# A nanobody against UPF0102 protein AB57_1130

This site on UPF0102 protein AB57_1130, from Acinetobacter baumannii, posed a mixed chemical problem: a binder had to cover hydrophobic side chains on a helix, a strand and the C-terminal tail while accommodating the charges around them.

Target sequence: MLVAQQLGQWAEQTALKLLKEQNYEWVASNYHSRRGEVDLIVKRGNELIFVEVKARGQGNYGQACEMVTLSKQKKIIKTAMRFLQRYPSYQDFYCRFDVICFDFPQKIAKTVQQDFSKFHYDLQWIENAFTLD

Starting nanobody: QVQLVESGGGLVQAGGSLRLSCAASGATLTISYMTWFRQAPGKEREFVAAVYWSKGSDTYLPSVKGRFTISRDNAKNTVYLQMSSLKPEDTAVYYCGGLIRGLGGKGFFKAYWGQGTQVTVSS

In silico complex, binder last:
């Protein structure tokens, strides 16, 4: 799992960079509750975005942008509610749930430190990926 | 501004029942998600139940599943928590929370919480 861990860390760092390029500010990374985790929390003005980051290489089941399962959505929502309870200064923010996906169509070597930015990948940023409606 | 107001708490004997209500009021609103939390003295606040408004699906804390039922009334913008077979360990302040989309939401929602209602279950 060494390559998969490296890919996940790269994806979260790259997603944050993309968000910052769109004038979002970092709030938290890997915020956890008892039953879930949110990969990134960012803000812009009065907007607060809970972001799930996904990355997949060739050889994994499905594409990276496969929908977040209902079970995972429920965990993310519970964790977001916990965050808002814990940090009341964000109570008046407008919130949404986004997904950022990186899909690598080529095989990725399993044993070597790699610069994933040099690979070709498809990026998809899905705003309001689950709106609960 | 949206307000969540809980009611229905009180003192009840073990084995008894109570129904809590949480009404959402304010300007035109779309409720997306409503939840109940509880906090007993000296304990951390814990999730109890939630309902996803449009689809009606619900989830429960395992220790209350089968005893508590969450339900909703779309016309009144109200969520209910029917509590049955109450135990002394259910004694807590019960809070309502929600994710609600307002008029200028544009795909966004805001979180709201109520003030809480006390439930005391005597042994």
């Amino acid at each position: 799992m060494l390559v998969a861990q490296q890919l996940g860390q790269w994806a979260e760092q790259t997603a944050l960079k993309l968000l910052k390029e769109q004038n979002y500010e970092w709030v938290a990374s890997n915020y956890h509750s008892r039953r879930g985790e949110v990969d990134l929390i960012v803000k812009r003005g009065n907007e607060l975005i809970f972001v799930e980051v996904k990355a997949r290489g060739q050889g994994n089941y499905g594409q990276a942008c496969e929908m977040v399962t209902l079970s995972k959505q429920k965990k993310i929502i519970k964790t977001a509610m916990r965050f808002l309870q814990r940090y009341p200064s964000y109570q008046d923010f407008y919130c949404r749930f986004d997904v950022i996906c990186f899909d690598f169509p080529q095989k990725i070597a399993k044993t070597v430190q790699q610069d994933f930015s040099k690979f070709h990948y498809d990026l998809q940023w899905i705003e309001n990926a689950f709106t609960l409606d | 501004q949206v307000q969540l107001v809980e009611s229905g708490g009180g003192l009840v004997q073990a084995g008894g029942s109570l129904r809590l209500s949480c009404a959402a009021s304010g300007a035109t609103l779309t409720i997306s998600y409503m939840t109940w939390f509880r906090q007993a003295p000296g304990k951390e606040r814990e999730f109890v139940a939630a309902v996803y408004w449009s689809k009606g699906s619900d989830t429960y804390l395992p220790s209350v599943k089968g005893r508590f039922t969450i339900s909703r009334d779309n016309a009144k913008n109200t969520v209910y928590l029917q509590m049955s077979s109450l135990k002394p360990e259910d004694t807590a302040v019960y809070y309502c929370g929600g994710l609600i989309r307002g008029l200028g939401g544009k795909g966004f929602f805001k979180a709201y919480w109520g003030q809480g209602t006390q439930v005391t279950v005597s042994s």

All structures and binding effects here were computed, and none was measured. Numbering is sequential along each chain rather than by an antibody scheme. Each mutant was built on the incumbent, the best design up to that point.

## The helix face and strand edge

Predicted affinity after Y33N/Y52W/F108L/F109T stood far below that of the starting design. Binder N33 kept target I77 but lost M81 and L132. In CDR3, L108 retained only target Y94, and T109 only its backbone hydrogen bond to target C95. Losing aromatic surface probably outweighed the new reach of binder W52 to target L132.

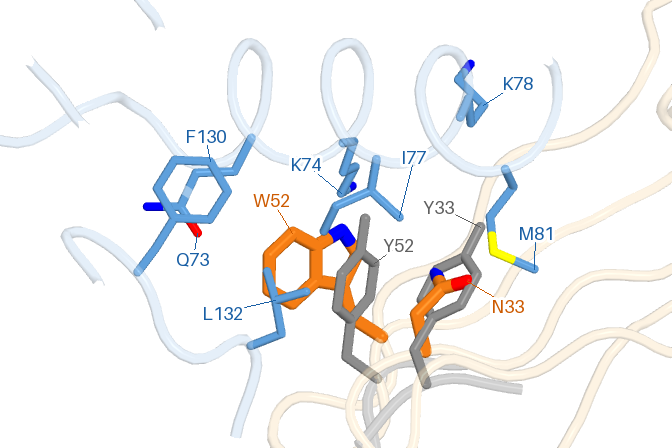
Y52W and Y33N near target K74, I77, M81 and L132, with old side chains gray, new ones orange and target residues blue. Here and below, any dashes link polar atoms that lie close in one sampled model; a bond that most other predictions lack is treated as absent in the text.

In mutant Y33F/G97E/F109Y/K110G, modelled binding was greatly diminished. No reliable pose emerged, so the contacts could not explain it. One possibility was that binder E97 brought a charge too near hydrophobic target M81.

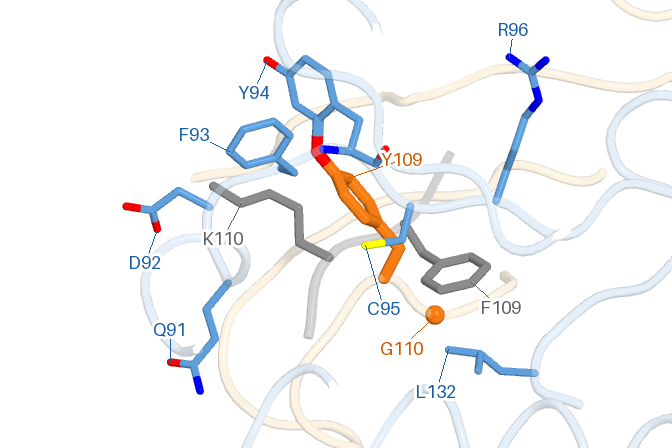
F109Y and K110G beside target D92, Y94, C95 and R96.

Y52F/F108Y/A111V was a predicted improvement and became the incumbent. Binder Y108 kept the old ring's contacts and added hydrogen bonds to target E47 and R96, natural partners for a hydroxyl. Binder V111 settled against target M81 and L84, which alanine had only grazed, and F52 added target K78 and L132. Any of these could have helped.

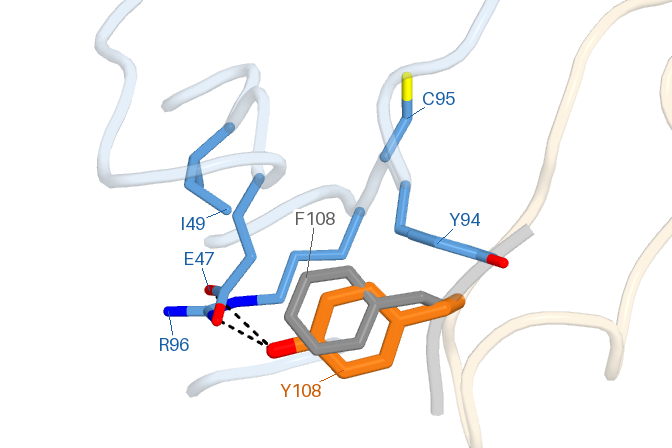
F108Y among target E47, Y94, C95 and R96.

## The C-terminal tail

Computed affinity after S32Y/Y33R/R101L/L103I fell far below the incumbent's. Binder L101 touched target L132 but gave up the salt bridge to D133, while R33 lost target I77 and K78. Arginine was probably a poor match for that hydrophobic and basic stretch of helix.

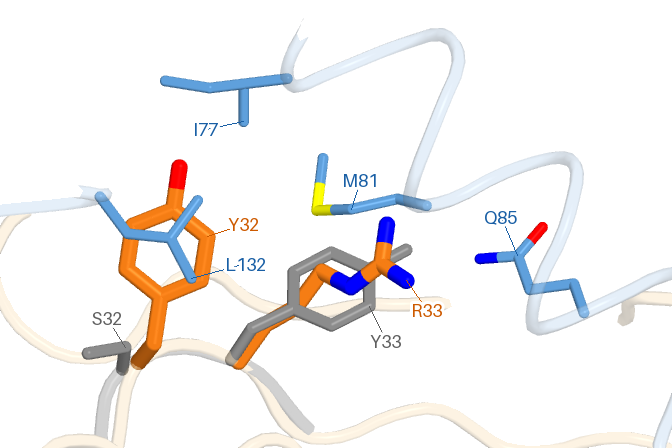
Y33R and S32Y near target I77, M81 and L132, with the old binder laid onto the new pose.

Mutant S32G/R101Y/G104E/K106S showed enhanced predicted binding and was carried forward. Binder Y101 also surrendered the salt bridge, but lay against target T131 and L132 and hydrogen-bonded to the L132 backbone. The other new residues made little contact, so the tyrosine was a plausible, though unisolated, contributor.

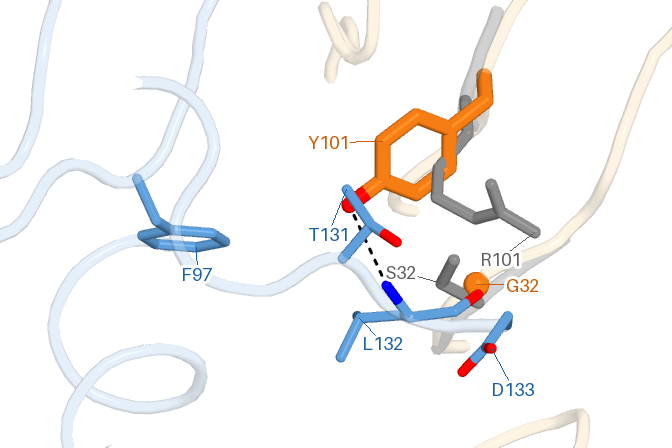
R101Y and S32G beside target T131, L132 and D133.

## CDR3 along the strand

Y33G/T35I/Y108W/Y112M brought a large predicted impairment. Binder G33 had no side chain to cover target I77 and M81, and I35 reaching M81 apparently did not compensate. Binder W108 extended to target I49 but forfeited the hydrogen bonds to E47 and R96.

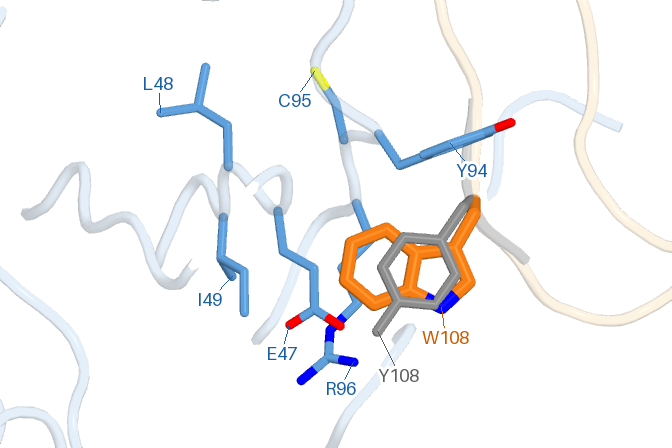
Y108W beside target E47, I49, Y94 and R96.

After I31V/Y33K/Y101M/F109Y, expected affinity stood far below the incumbent's. Binder K33 only brushed the helix, and M101 let go of the tail. Binder Y109 kept the backbone bond to target C95 and gained one to the L132 backbone, but left F50 and R96, suggesting that the hydroxyl redirected the ring.

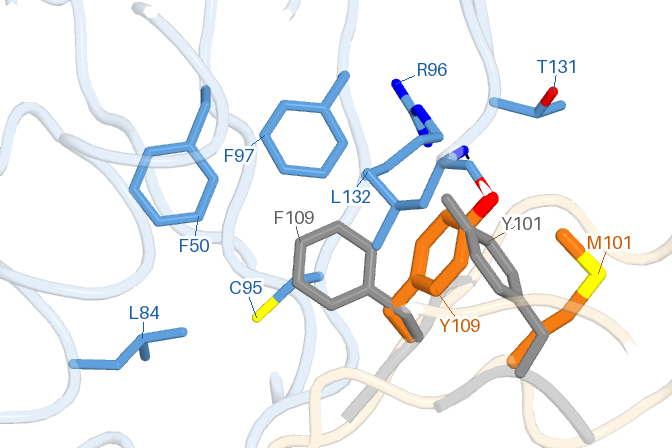
F109Y and Y101M near target F50, C95, F97 and L132.

Mutant G98L/G107D/Y108N/Y112M had sharply diminished binding in the prediction. Binder N108 still lay along the strand but no longer hydrogen-bonded to target E47 or R96, presumably being too short. Replacing the glycines may also have strained CDR3.

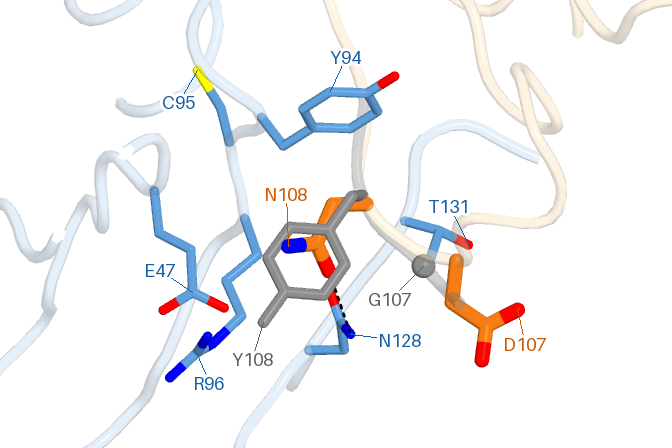
Y108N and G107D near target E47, R96 and N128.

F52Y/T59S/L99E/F109M was computed to be a severe impairment. The binder could not be placed with confidence. Its L99 had sat among target M81, F97 and L132, where burying a carboxylate would probably be costly.

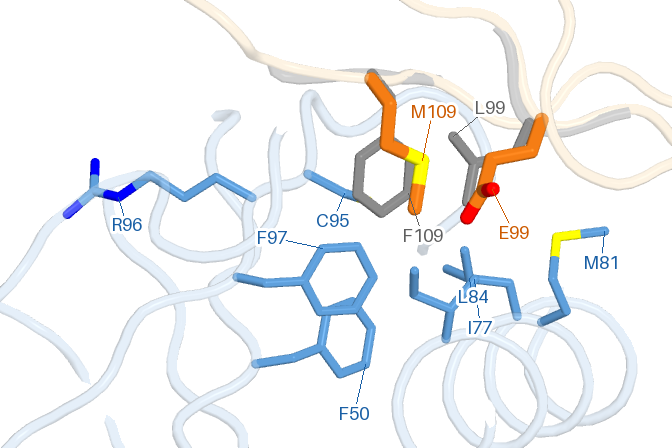
F109M and L99E near target F50, M81 and F97.

## CDR2 and the hydrophobic centre

Predicted affinity after G32W/F52D/S54N/K110M stood below the incumbent's. Binder W32 found target I77, F97 and F130, and M110 added target D92. However, binder D52 abandoned target K74, I77 and K78, and Y101 lost its bond to the tail, losses that seemingly outweighed the added bulk.

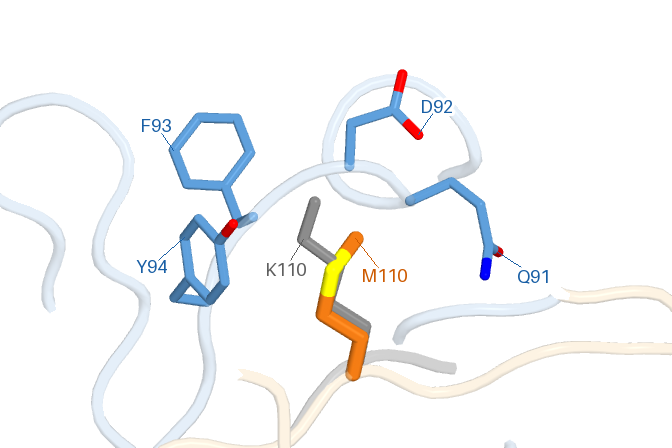
K110M beside target D92 and Y94.

In mutant Y33F/F52W/F109I, modelled binding was greatly diminished. Binder F33 and W52 both stayed on the helix, whereas I109 kept its backbone bond but lost target F50 and R96. A branched aliphatic side chain seemed a poor substitute for the flat ring.

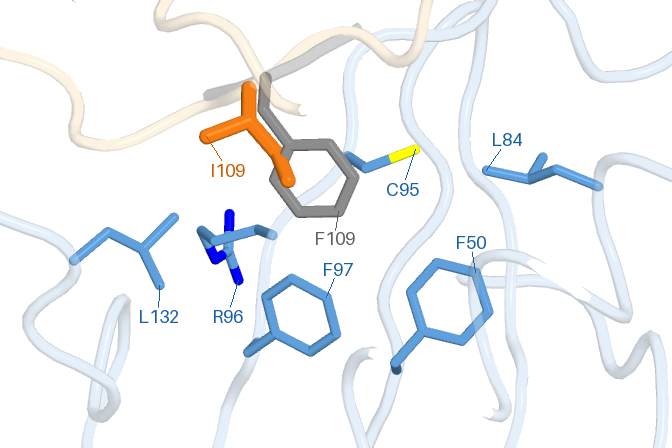
F109I among target F50, C95, R96 and F97.

F52W/S54R/I100A/L103G was a predicted wash, and the incumbent stayed. Binder W52 held target K74 and I77 and bonded to the L132 backbone, while R54 met target D133. Binder I100 and L103 had no persistent contacts to lose. Tryptophan at 52 was thus tolerable, which pointed to its companion changes in the earlier losses.

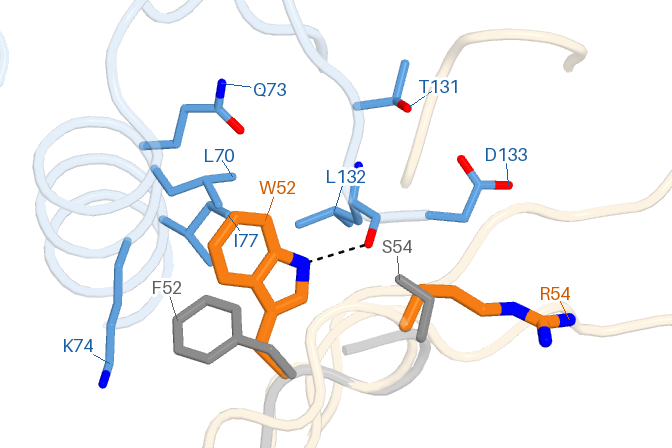
F52W and S54R near target K74, I77, L132 and D133.

Computed affinity after G32H/Y33F/F109M dropped far below the incumbent's. Binder F33 preserved the tyrosine's contacts, but M109, although still backbone-bonded to target C95, rested only against F97. Again the backbone bond appeared insufficient without the phenyl ring.

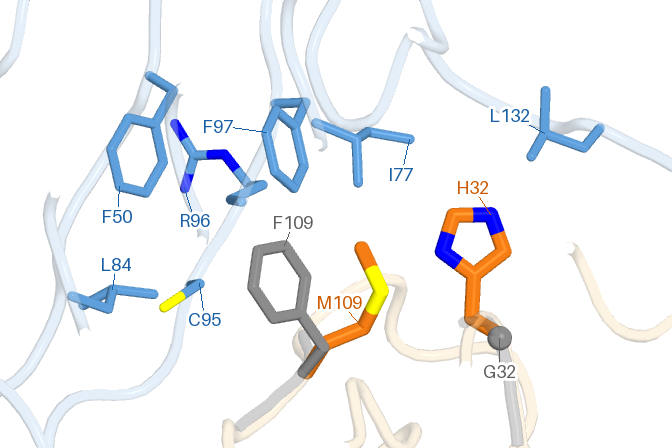
F109M and G32H near target F50, F97 and L132.

## The charged rim

Mutant S54R/S57D/D58T/G102S had enhanced predicted binding and became the incumbent. Binder D57 turned a hydrogen bond with target K74 into a salt bridge, and R54 bonded to the backbone of target D133. Binder T58 and S102 made no lasting contact. Since S54R had already appeared in a neutral mutant, the salt bridge was the more attractive explanation, though unproven.

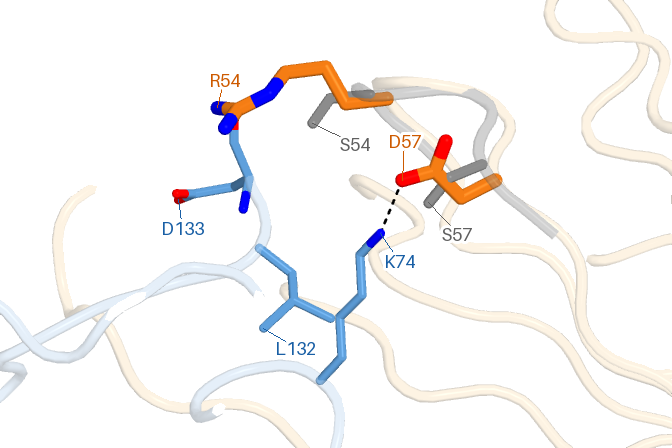
S54R and S57D beside target K74, L132 and D133.

T30L/Y101R/V111A came out as a wash in the prediction and was not kept. Binder R101 traded the tyrosine's backbone bond for a salt bridge to target D133, which L30 no longer touched. Binder A111 lost target M81, but T35 picked it up. The tail appeared to accept either kind of partner at binder position 101.

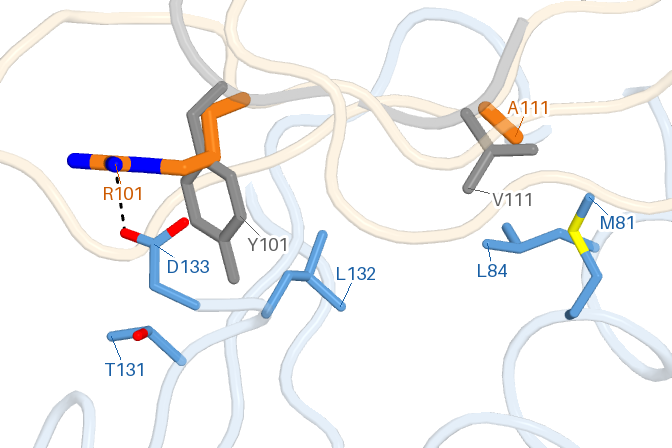
Y101R and V111A near target M81, L84, L132 and D133.

Expected affinity after T30N/Y33I/D57W stood below the incumbent's. Binder W57 reached target L70 at the price of the K74 salt bridge, I33 exchanged target M81 for L132, and N30 left target D133. The new hydrophobic contacts apparently did not repay those losses.

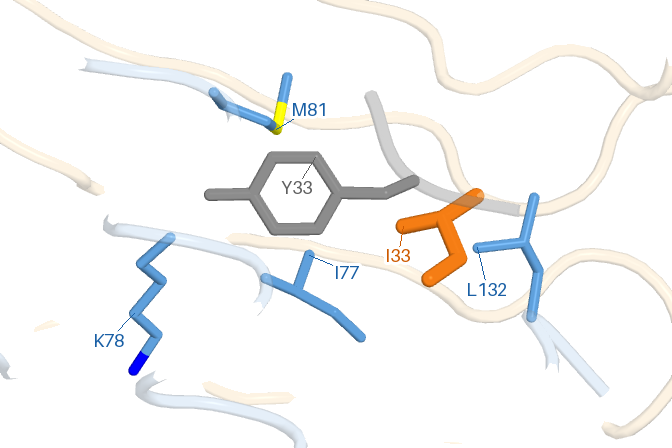
Y33I beside target I77, M81 and L132.

## Between helix and strand

In mutant L99R/S106D/F109Q, computed binding was greatly diminished. There was no dependable pose to inspect. Binder L99 and F109 had both leaned on target F97, and polar replacements probably suited that nonpolar patch badly.

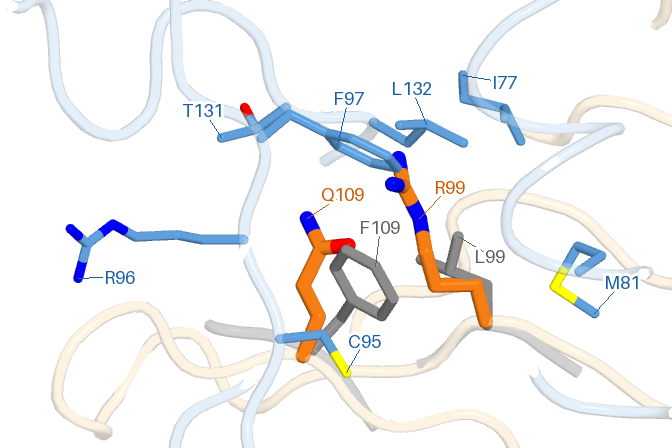
F109Q and L99R near target M81, C95 and F97, with the mutant laid onto the earlier design's pose.

F52Q/G98V/G107T was a predicted impairment. Binder Q52 bonded to the backbone of target L132 but vacated K74, I77 and K78, while T107 met target N128. As with aspartate, a polar side chain at 52 seemed unable to replace a ring on the helix, though the lost glycines may also have mattered.

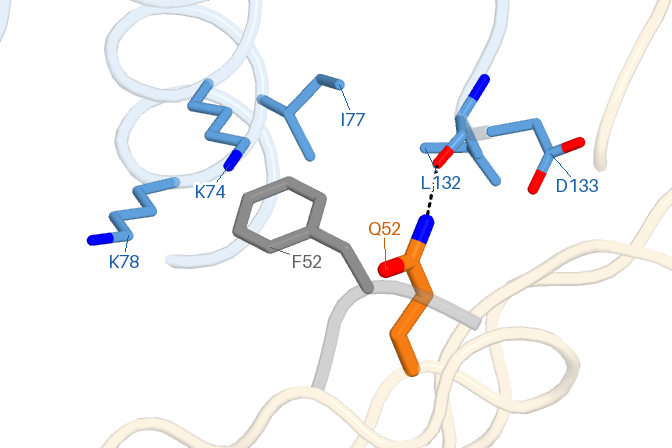
F52Q near target K74, I77, K78 and L132.

## What the target wants

The best design combined Y52F/F108Y/A111V, S32G/R101Y/G104E/K106S and S54R/S57D/D58T/G102S. It had a confidently modelled interface and was predicted to bind far better than the start.

Final sequence: QVQLVESGGGLVQAGGSLRLSCAASGATLTIGYMTWFRQAPGKEREFVAAVFWRKGDTTYLPSVKGRFTISRDNAKNTVYLQMSSLKPEDTAVYYCGGLIYSLEGSGYFKVYWGQGTQVTVSS

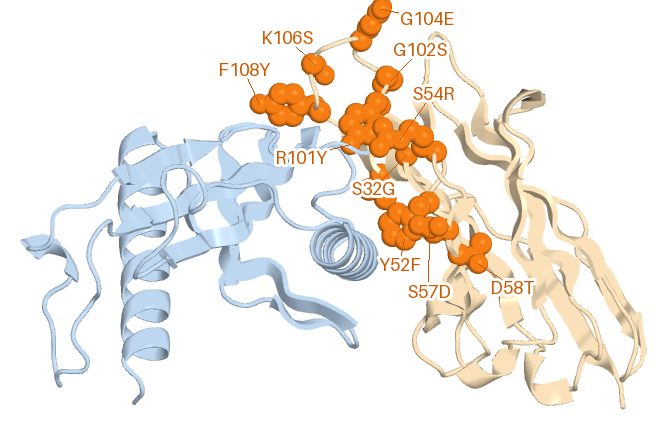
The final complex, with the target pale blue, the binder pale orange and side chains that differ from the start as orange spheres.

The predictions favored a hydrophobic, largely aromatic centre. Binder F109 paired its backbone with target C95 and set its ring against F50, R96 and F97, while binder Y108 hydrogen-bonded to target E47 and R96. Binder Y33, L99 and a ring at 52 covered the target helix around I77 and M81. At the rim, the predictions favored aspartate at binder position 57 facing target K74, and tyrosine or arginine at 101 holding the tail.

They disfavored replacing binder F109 or Y33, putting charge at 99, removing the ring at 52 or the hydroxyl at 108, and enlarging the glycines at 98 and 107. Because the changes always came in groups, each of these preferences remained an inference.